Q: A glycine lies on a helix of the target, leaving its backbone open to approach. The protein is a Fur family transcriptional regulator from Sulfobacillus.

Target sequence: MNQRGVSAESLLREKGLRVTAQRRMVLQYLLDHEGSHFTADQVRDALLPLLPELAKGTMYKTLQDLTAVNIVELLPTPQGYALYGLRLKPHQHFYCVACHGWFDVQPNNVEALTFDAPGFVIETVDVTLRGLCPACAKQNTLSTAARAEHKAF

Starting minibinder: MEYLDELDEEEARRAYREMGRLMARPGGRAQARHMHRAWLEGPDPEEFFNDLEDEAWFYGVLYYFLRLEGDEEEAREIARRYREVRRRIRER

The predicted pose of the binder on its target:
């Protein structure tokens, strides 16, 4: 559920995008599921009851428009497909190697991550952590603690 | 790509920059590859796209992706489709 009171329409206008039914509905879906990540097909399938004419190819364009203005982020997976989710506030990602879940994580100090890149204009920094999520870590505390210490899998 | 020269210089430059941003991001190449697979396995263009502008954009992305992958024959076919869609847009 959208807990911030931000409407899809106002966010699109703030970022300079024309408000279309496709953009508004796609963005509203992501707002209602903040913290989750989806494939283009998953978002389209969820919206078909409300937008039965939403074509597959158009879905990619809609997500790309939102990604280009940094409302949406594109997240690669080890399986070779991409996921989409909101990018409304600074966050990074955690991939659980046991359950294959993706989780948003907040850096403790965003300013500590700096780069020696003279002359470069850095527009984004993307970090992905890998390991065990809290649930998987609890299930394997004794047997996996030794293995997790050397990052083998 | 003689027929893609029908784009004005600013449109072509913008399309190239947007595709480049997509391809340079982590996951951008995976997105383009998934778009390509979805296109190959999908229905006819009239059902796959809601309008001609979306179709043109999609073919632009696929064209550059296929060129980067070295699939020149497929890239040439996508360029042909791109030019046809652009012609239809102009004639509306």
């Amino acid at each position: 559920m959208n807990q911030r009171g931000v409407s899809a329409e106002s966010l699109l206008r703030e970022k300079g995008l024309r408000v279309t039914a496709q953009r508004r509905m796609v963005l509203q879906y992501l707002l209602d599921h903040e913290g989750s990540h989806f494939t283009a097909d998953q978002v389209r399938d969820a919206l078909l009851p409300l937008l039965p004419e939403l074509a597959k190819g158009t879905m990619y364009k809609t997500l790309q428009d939102l990604t280009a203005v940094n409302i949406v982020e594109l997240l690669p997976t080890p399986q070779g497909y991409a996921l989409y989710g909101l990018r409304l506030k600074p966050h990074q990602h955690f991939y659980c190697v046991a359950c294959h879940g993706w989780f948003d994580v907040q850096p403790n100090n965003v300013e500590a991550l700096t780069f020696d890149a003279p002359g470069f204009v850095i527009e984004t920094v993307d970090v992905t952590l890998r390991g065990l999520c809290p649930a998987c870590a609890k299930q394997n505390t004794l047997s996996t603690a030794a293995r997790a210490e050397h990052k083998a899998f | 790509m003689e027929y893609l020269d029908e784009l004005d210089e600013e449109e072509a430059r913008r399309a190239y920059r947007e595709m480049g941003r997509l391809m340079a991001r982590p996951g951008g190449r995976a997105q383009a590859r998934h778009m390509h697979r979805a296109w190959l396995e999908g229905p006819d263009p009239e059902e796959f796209f809601n309008d001609l502008e979306d179709e043109a954009w999609f073919y632009g992305v696929l064209y550059y992706f296929l060129r980067l992958e070295g699939d020149e024959e497929e890239a040439r076919e996508i360029a042909r489709r791109y030019r046809e869609v652009r012609r239809r847009i102009r004639e509306r």

How does the binder meet that glycine?

A: Binder F48, F49 and F58 surround it, at target G57. All structures and binding effects here come from prediction, not laboratory measurement. Each variant mutates the binder and is compared with the parent, the best design so far.

Q: What do Q31M, F65Y and R86A do?

A: Q31, in the second helix, touches target L74 and hydrogen-bonds to target Y84; the others make no steady contact. The variant is predicted to bind better and becomes the parent. M31 loses the hydrogen bond but keeps L74, a plausible partner for a nonpolar chain. Binder P26, A30 and N50 gain contacts with target D126, Y81 and Q22, respectively. No single mutation can be credited.

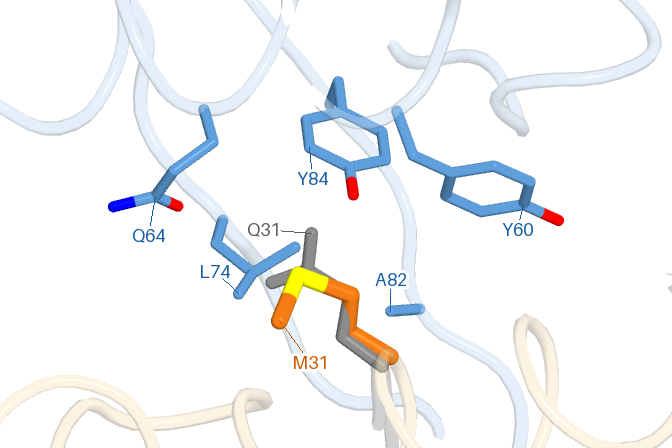
Q31M near target Y60, L74 and Y84, with the old side chain gray, the new one orange and target residues blue. These views use one predicted model apiece and draw its polar contacts as dashes; the discussion ignores those that don't recur across predictions.

Q: And P26Y, A38M and W57Y?

A: Loop residue P26 rests on target P76 and D126, A38 grazes target K56 and Y60, and W57, in the third helix, covers target Y60, K61 and Q64. The variant is far inferior by the score, with no reliable pose. Tyrosine may cover that patch less well than tryptophan, though the other mutations could be responsible.

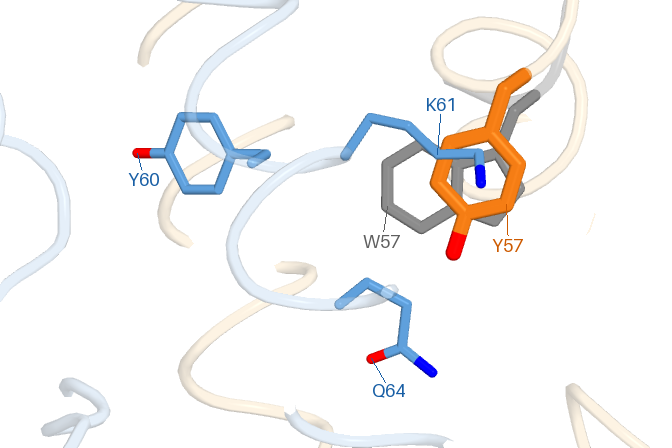
W57Y overlaid on the parent's pose, with target Y60, K61 and Q64.

Q: How about N50D with F58Y?

A: Loop residue N50 hydrogen-bonds to target Q22, T58 and the backbone of E53 and A55; F58 lies against target G57 and Y60. The pair is predicted to be severely damaging, and its placement is uncertain. Aspartate cannot donate side-chain hydrogen bonds, while tyrosine adds a hydroxyl where space may be tight.

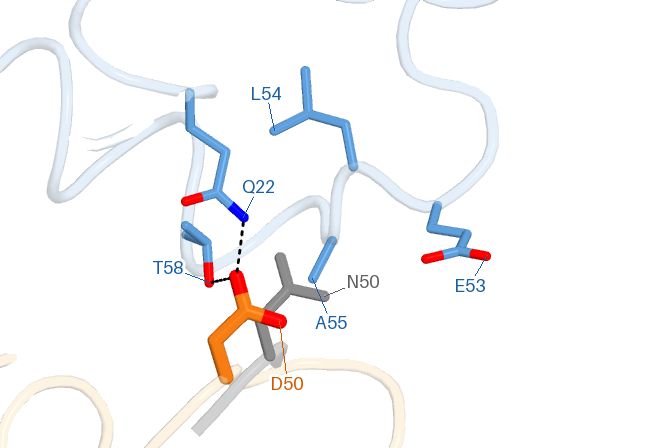
N50D with target Q22, E53, A55 and T58.

Q: What if N50D comes with R25A instead?

A: Loop residue R25 only brushes target T67 and N70. The variant is predicted to be neutral, so the parent stays. A25 has no steady contact. D50 keeps target Q22 and T58 but loses the bonds to E53 and A55, while binder E41 gains a salt bridge to target K56 and binder H34 a hydrogen bond to target D41. Aspartate can thus be accommodated, casting suspicion on F58Y in the previous variant.

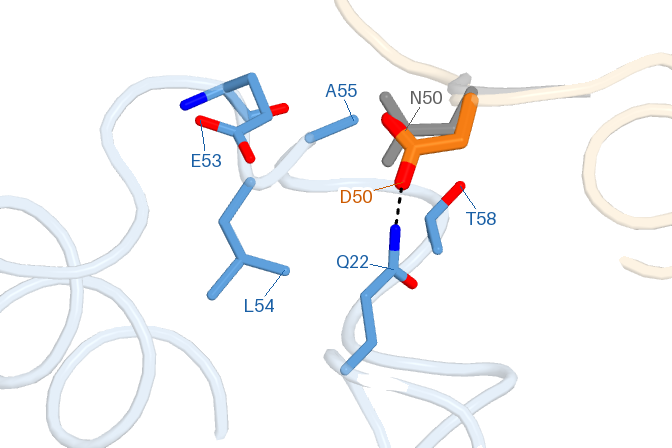
N50D beside target Q22, A55 and T58.

Q: What about L40Q and V85A?

A: These positions, in the second and fourth helices, have no steady target contact. The pair is expected to enhance affinity and is carried forward. Neither new residue engages the target, so contacts do not explain the gain.

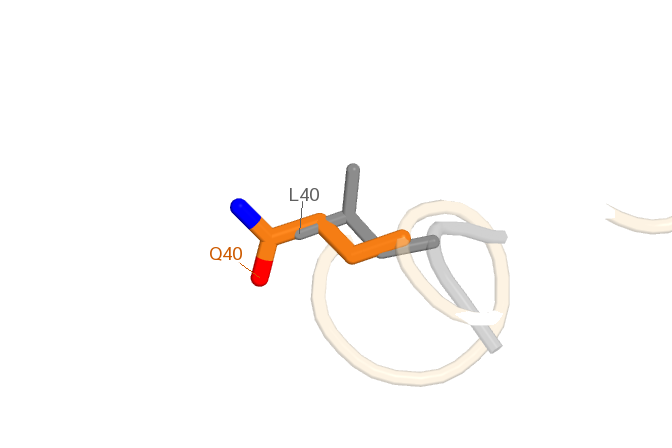
L40Q, with no target residue close enough to draw.

Q: How do M31I and N50S fare?

A: M31 touches target L74, and N50 bonds to target Q22, E53, A55 and T58. Predicted binding is much worse, and no dependable pose emerges. Serine may be too short to span those partners, or branched isoleucine may fit poorly.

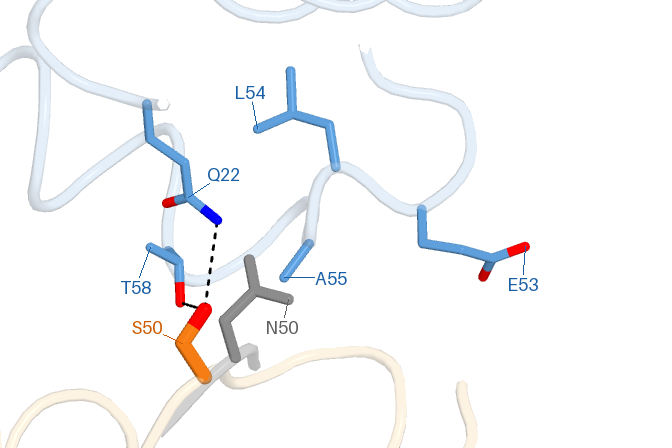
N50S with target Q22, E53, A55 and T58.

Q: And R33S with N50R?

A: R33, in the second helix, hydrogen-bonds to the backbone of target G80, while N50 holds its polar network. The pair is predicted to be strongly deleterious, leaving the pose unresolved. Serine probably cannot reach G80, and arginine may overfill asparagine's place.

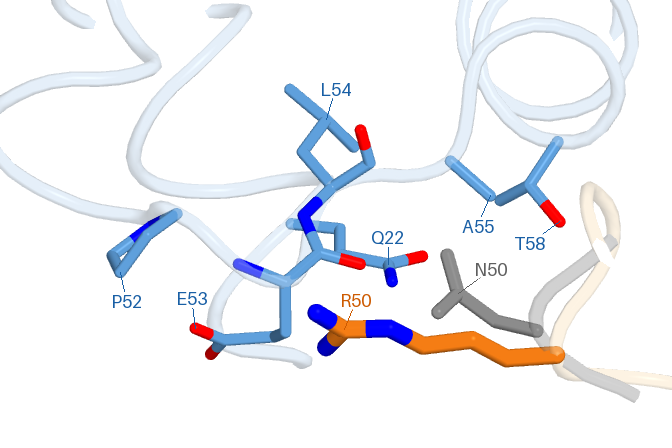
N50R overlaid on the parent's pose, near target Q22, E53 and T58.

Q: What happens with L22T and A38Y?

A: L22, in the first helix, just reaches target Q64, and A38 skims target K56 and Y60. The variant is inferior by the score. T22 packs against Q64, and Y38 touches Y60 and hydrogen-bonds to target D41, but binder A30 loses target A82. The larger ring may shift the helix, offsetting the added contacts.

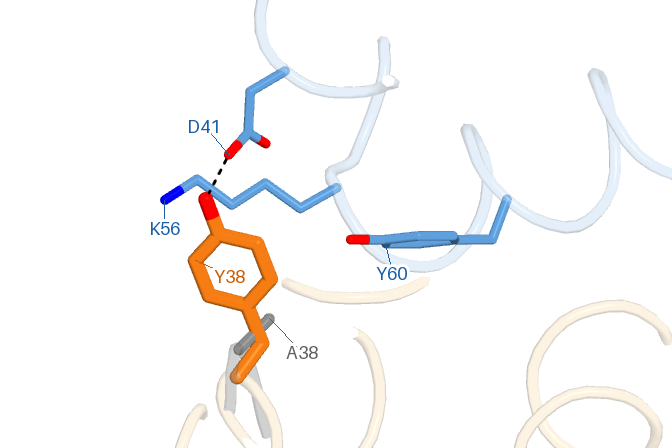
A38Y with target D41, K56 and Y60.

Q: What of F49L and D54N?

A: F49 lies on target G57; D54, in the third helix, hydrogen-bonds to target T58 and touches target K61. These mutations are expected to reduce affinity sharply, with no trustworthy pose. Losing a flat ring over glycine, or a negative charge beside lysine, could each matter.

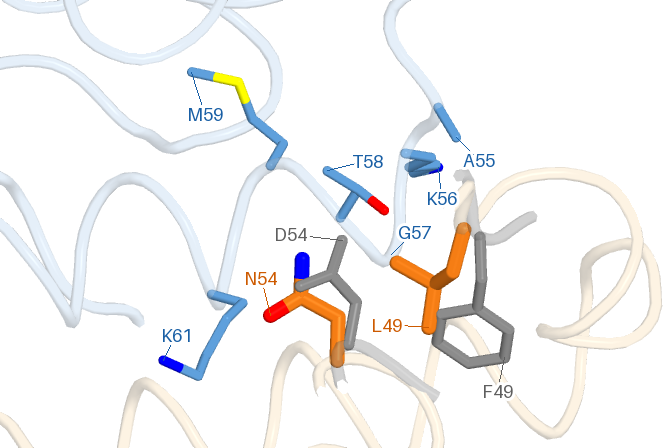
F49L and D54N overlaid on the parent's pose, near target G57, T58 and K61.

Q: And G27A with F58L?

A: Loop residue G27 lightly meets target L74, L75, P76 and A82, and F58 covers target G57. By the score, the variant is far inferior, and its pose is uncertain. A methyl group might crowd the target's strands, and leucine lacks phenylalanine's flat face.

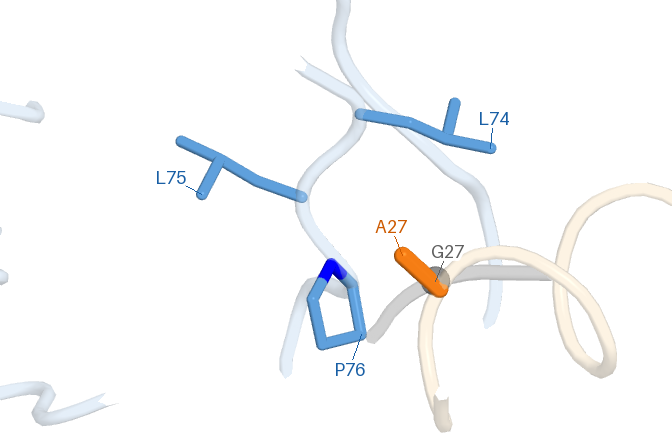
G27A with target L74, L75 and P76.

Q: How about L22F, A30Q and F49M?

A: L22 grazes target Q64, A30 in the second helix nestles against target Y81 and A82, and F49 meets target G57. The variant is predicted to bind far worse and finds no convincing placement. Glutamine may be too large for alanine's niche, although its effect is not isolated.

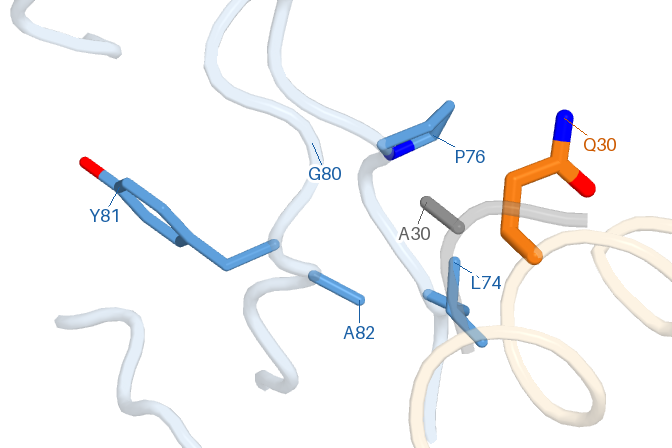
A30Q near target G80, Y81 and A82.

Q: What do P26Y, F48Y and F58L do?

A: P26 touches target D126, and both phenylalanines touch target G57. F48 also contacts target K56 and forms a backbone-to-backbone hydrogen bond with G57. The combination is predicted to be very damaging, with no settled pose. Altering two rings around the glycine may disturb their fit.

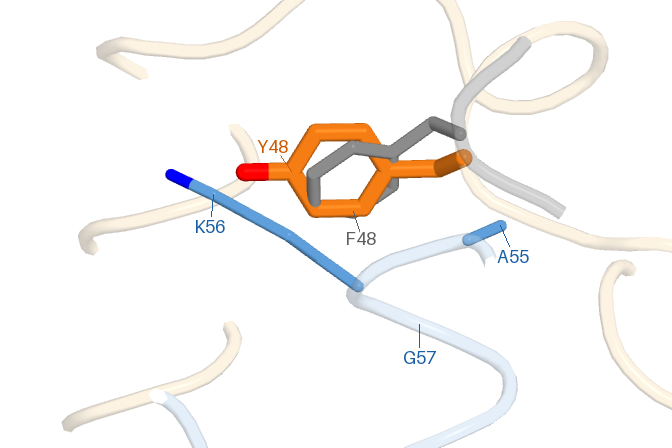
F48Y with target A55, K56 and G57.

Q: And L22K with E41L?

A: L22 brushes target Q64, while E41, in the second helix, forms a salt bridge with target K56. A large reduction in affinity is expected, and the pose is unreliable. Leucine cannot pair with that charge, and the new lysine may disturb the binder's own packing.

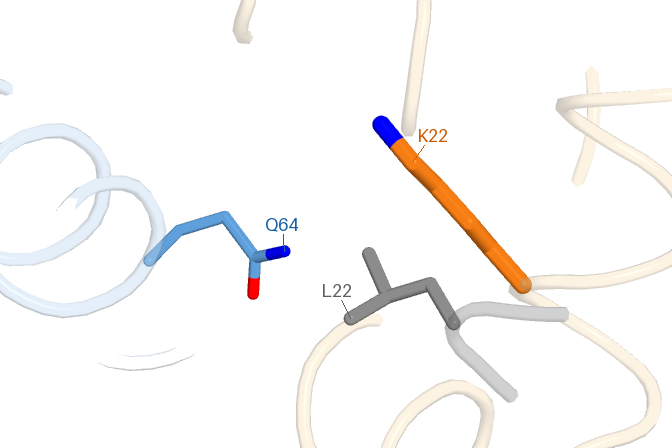
L22K beside target Q64.

Q: What about P26M, R33Q and N50V?

A: P26 rests on target D126, R33 bonds to target G80, and N50 to target Q22, E53, A55 and T58. The variant is predicted to be highly deleterious. M26 touches D126 and target P76, but Q33 scarcely reaches G80, and V50 retains only T58, through packing and a backbone bond. The lost hydrogen bonds are a likely cause.

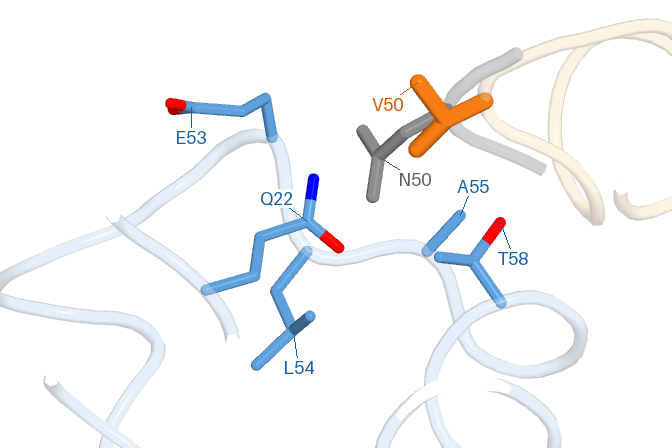
N50V with target Q22, E53, A55 and T58.

Q: How do F48L, F49W and D51G fare?

A: In this loop, F48 touches target K56 and G57, F49 also meets G57, and D51 skims target T58. The variant is greatly inferior by the score, with no credible pose. Reshaping both side chains and adding a flexible glycine may unsettle the loop.

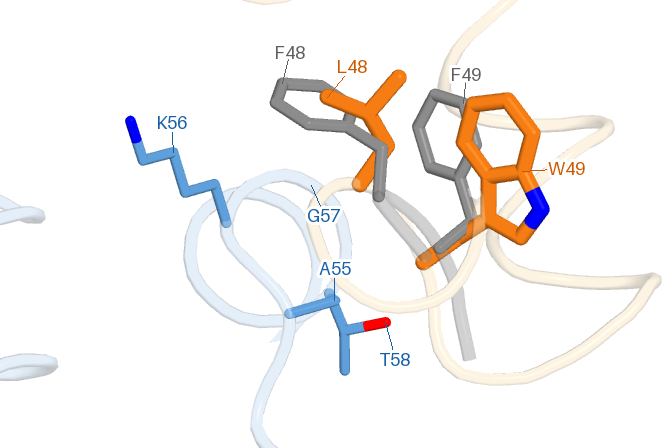
F48L and F49W near target K56, G57 and T58.

Q: And A30L with F49L?

A: A30 sits against target Y81 and A82, and F49 against target G57. Binding is predicted to be much worse, with placement in doubt. Leucine may be too bulky at the first position or cover glycine poorly at the second.

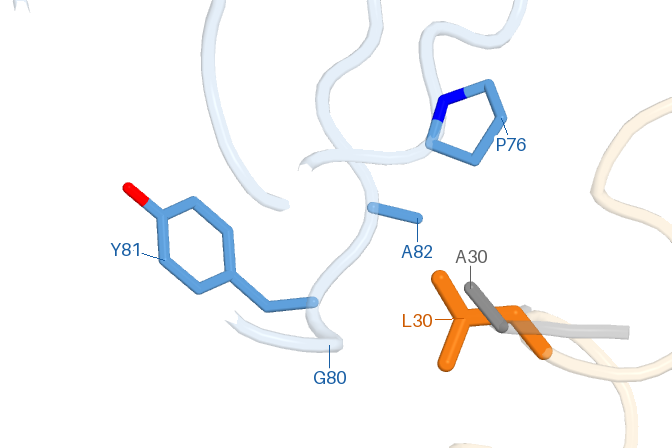
A30L with target P76, Y81 and A82.

Q: What about H34Q and I78M?

A: H34, in the second helix, hydrogen-bonds to target Y60 and touches target Y81; I78, in the fourth, has no steady contact. The pair is predicted to be advantageous and is kept. Q34 retains Y81 without the bond to Y60, and M78 stays clear of the target. That bond seems dispensable, but the contacts leave the gain unexplained.

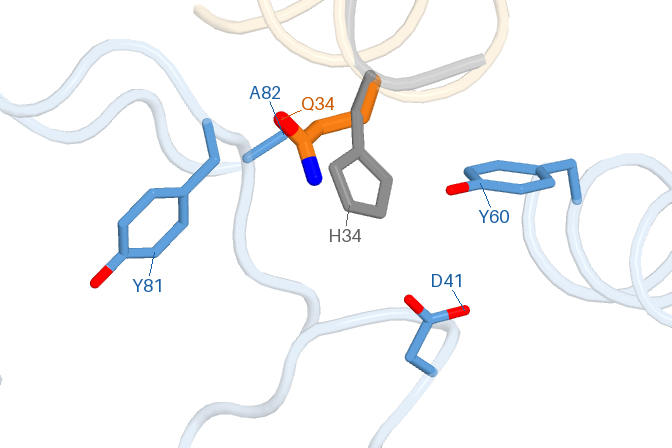
H34Q with target D41, Y60, Y81 and A82.

Q: Which design is best overall?

A: The one carrying Q31M, H34Q, L40Q, F65Y, I78M, V85A and R86A. It is far superior to the start by the score, and its predicted interface is confident.

Final sequence: MEYLDELDEEEARRAYREMGRLMARPGGRAMARQMHRAWQEGPDPEEFFNDLEDEAWFYGVLYYYLRLEGDEEEAREMARRYREAARRIRER

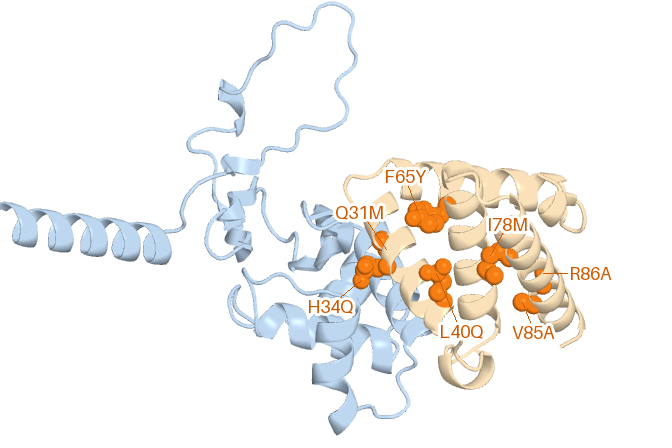
The final complex, with the target pale blue, the binder pale orange and side chains that differ from the start as orange spheres.

Q: What does this target want from a binder?

A: The predictions favor phenylalanines at binder positions 48, 49 and 58 around target G57, with binder W57 and M35 against target Y60. They favor a compact hydrogen-bonding residue at binder 50, where asparagine is retained and aspartate is tolerated in one combination. Acidic binder E41 and D54 suit target K56 and K61. Along the target's strands, the preferred binder has small G27 and A30, nonpolar M31 on target L74, long R33 reaching target G80, and Q34 on target Y81.

The predictions argue against replacing the aromatic residues, enlarging binder positions 27, 30 or 38, removing those acidic charges, or putting serine, valine or arginine at 50. Because every variant combines mutations, these preferences for individual positions remain inferences.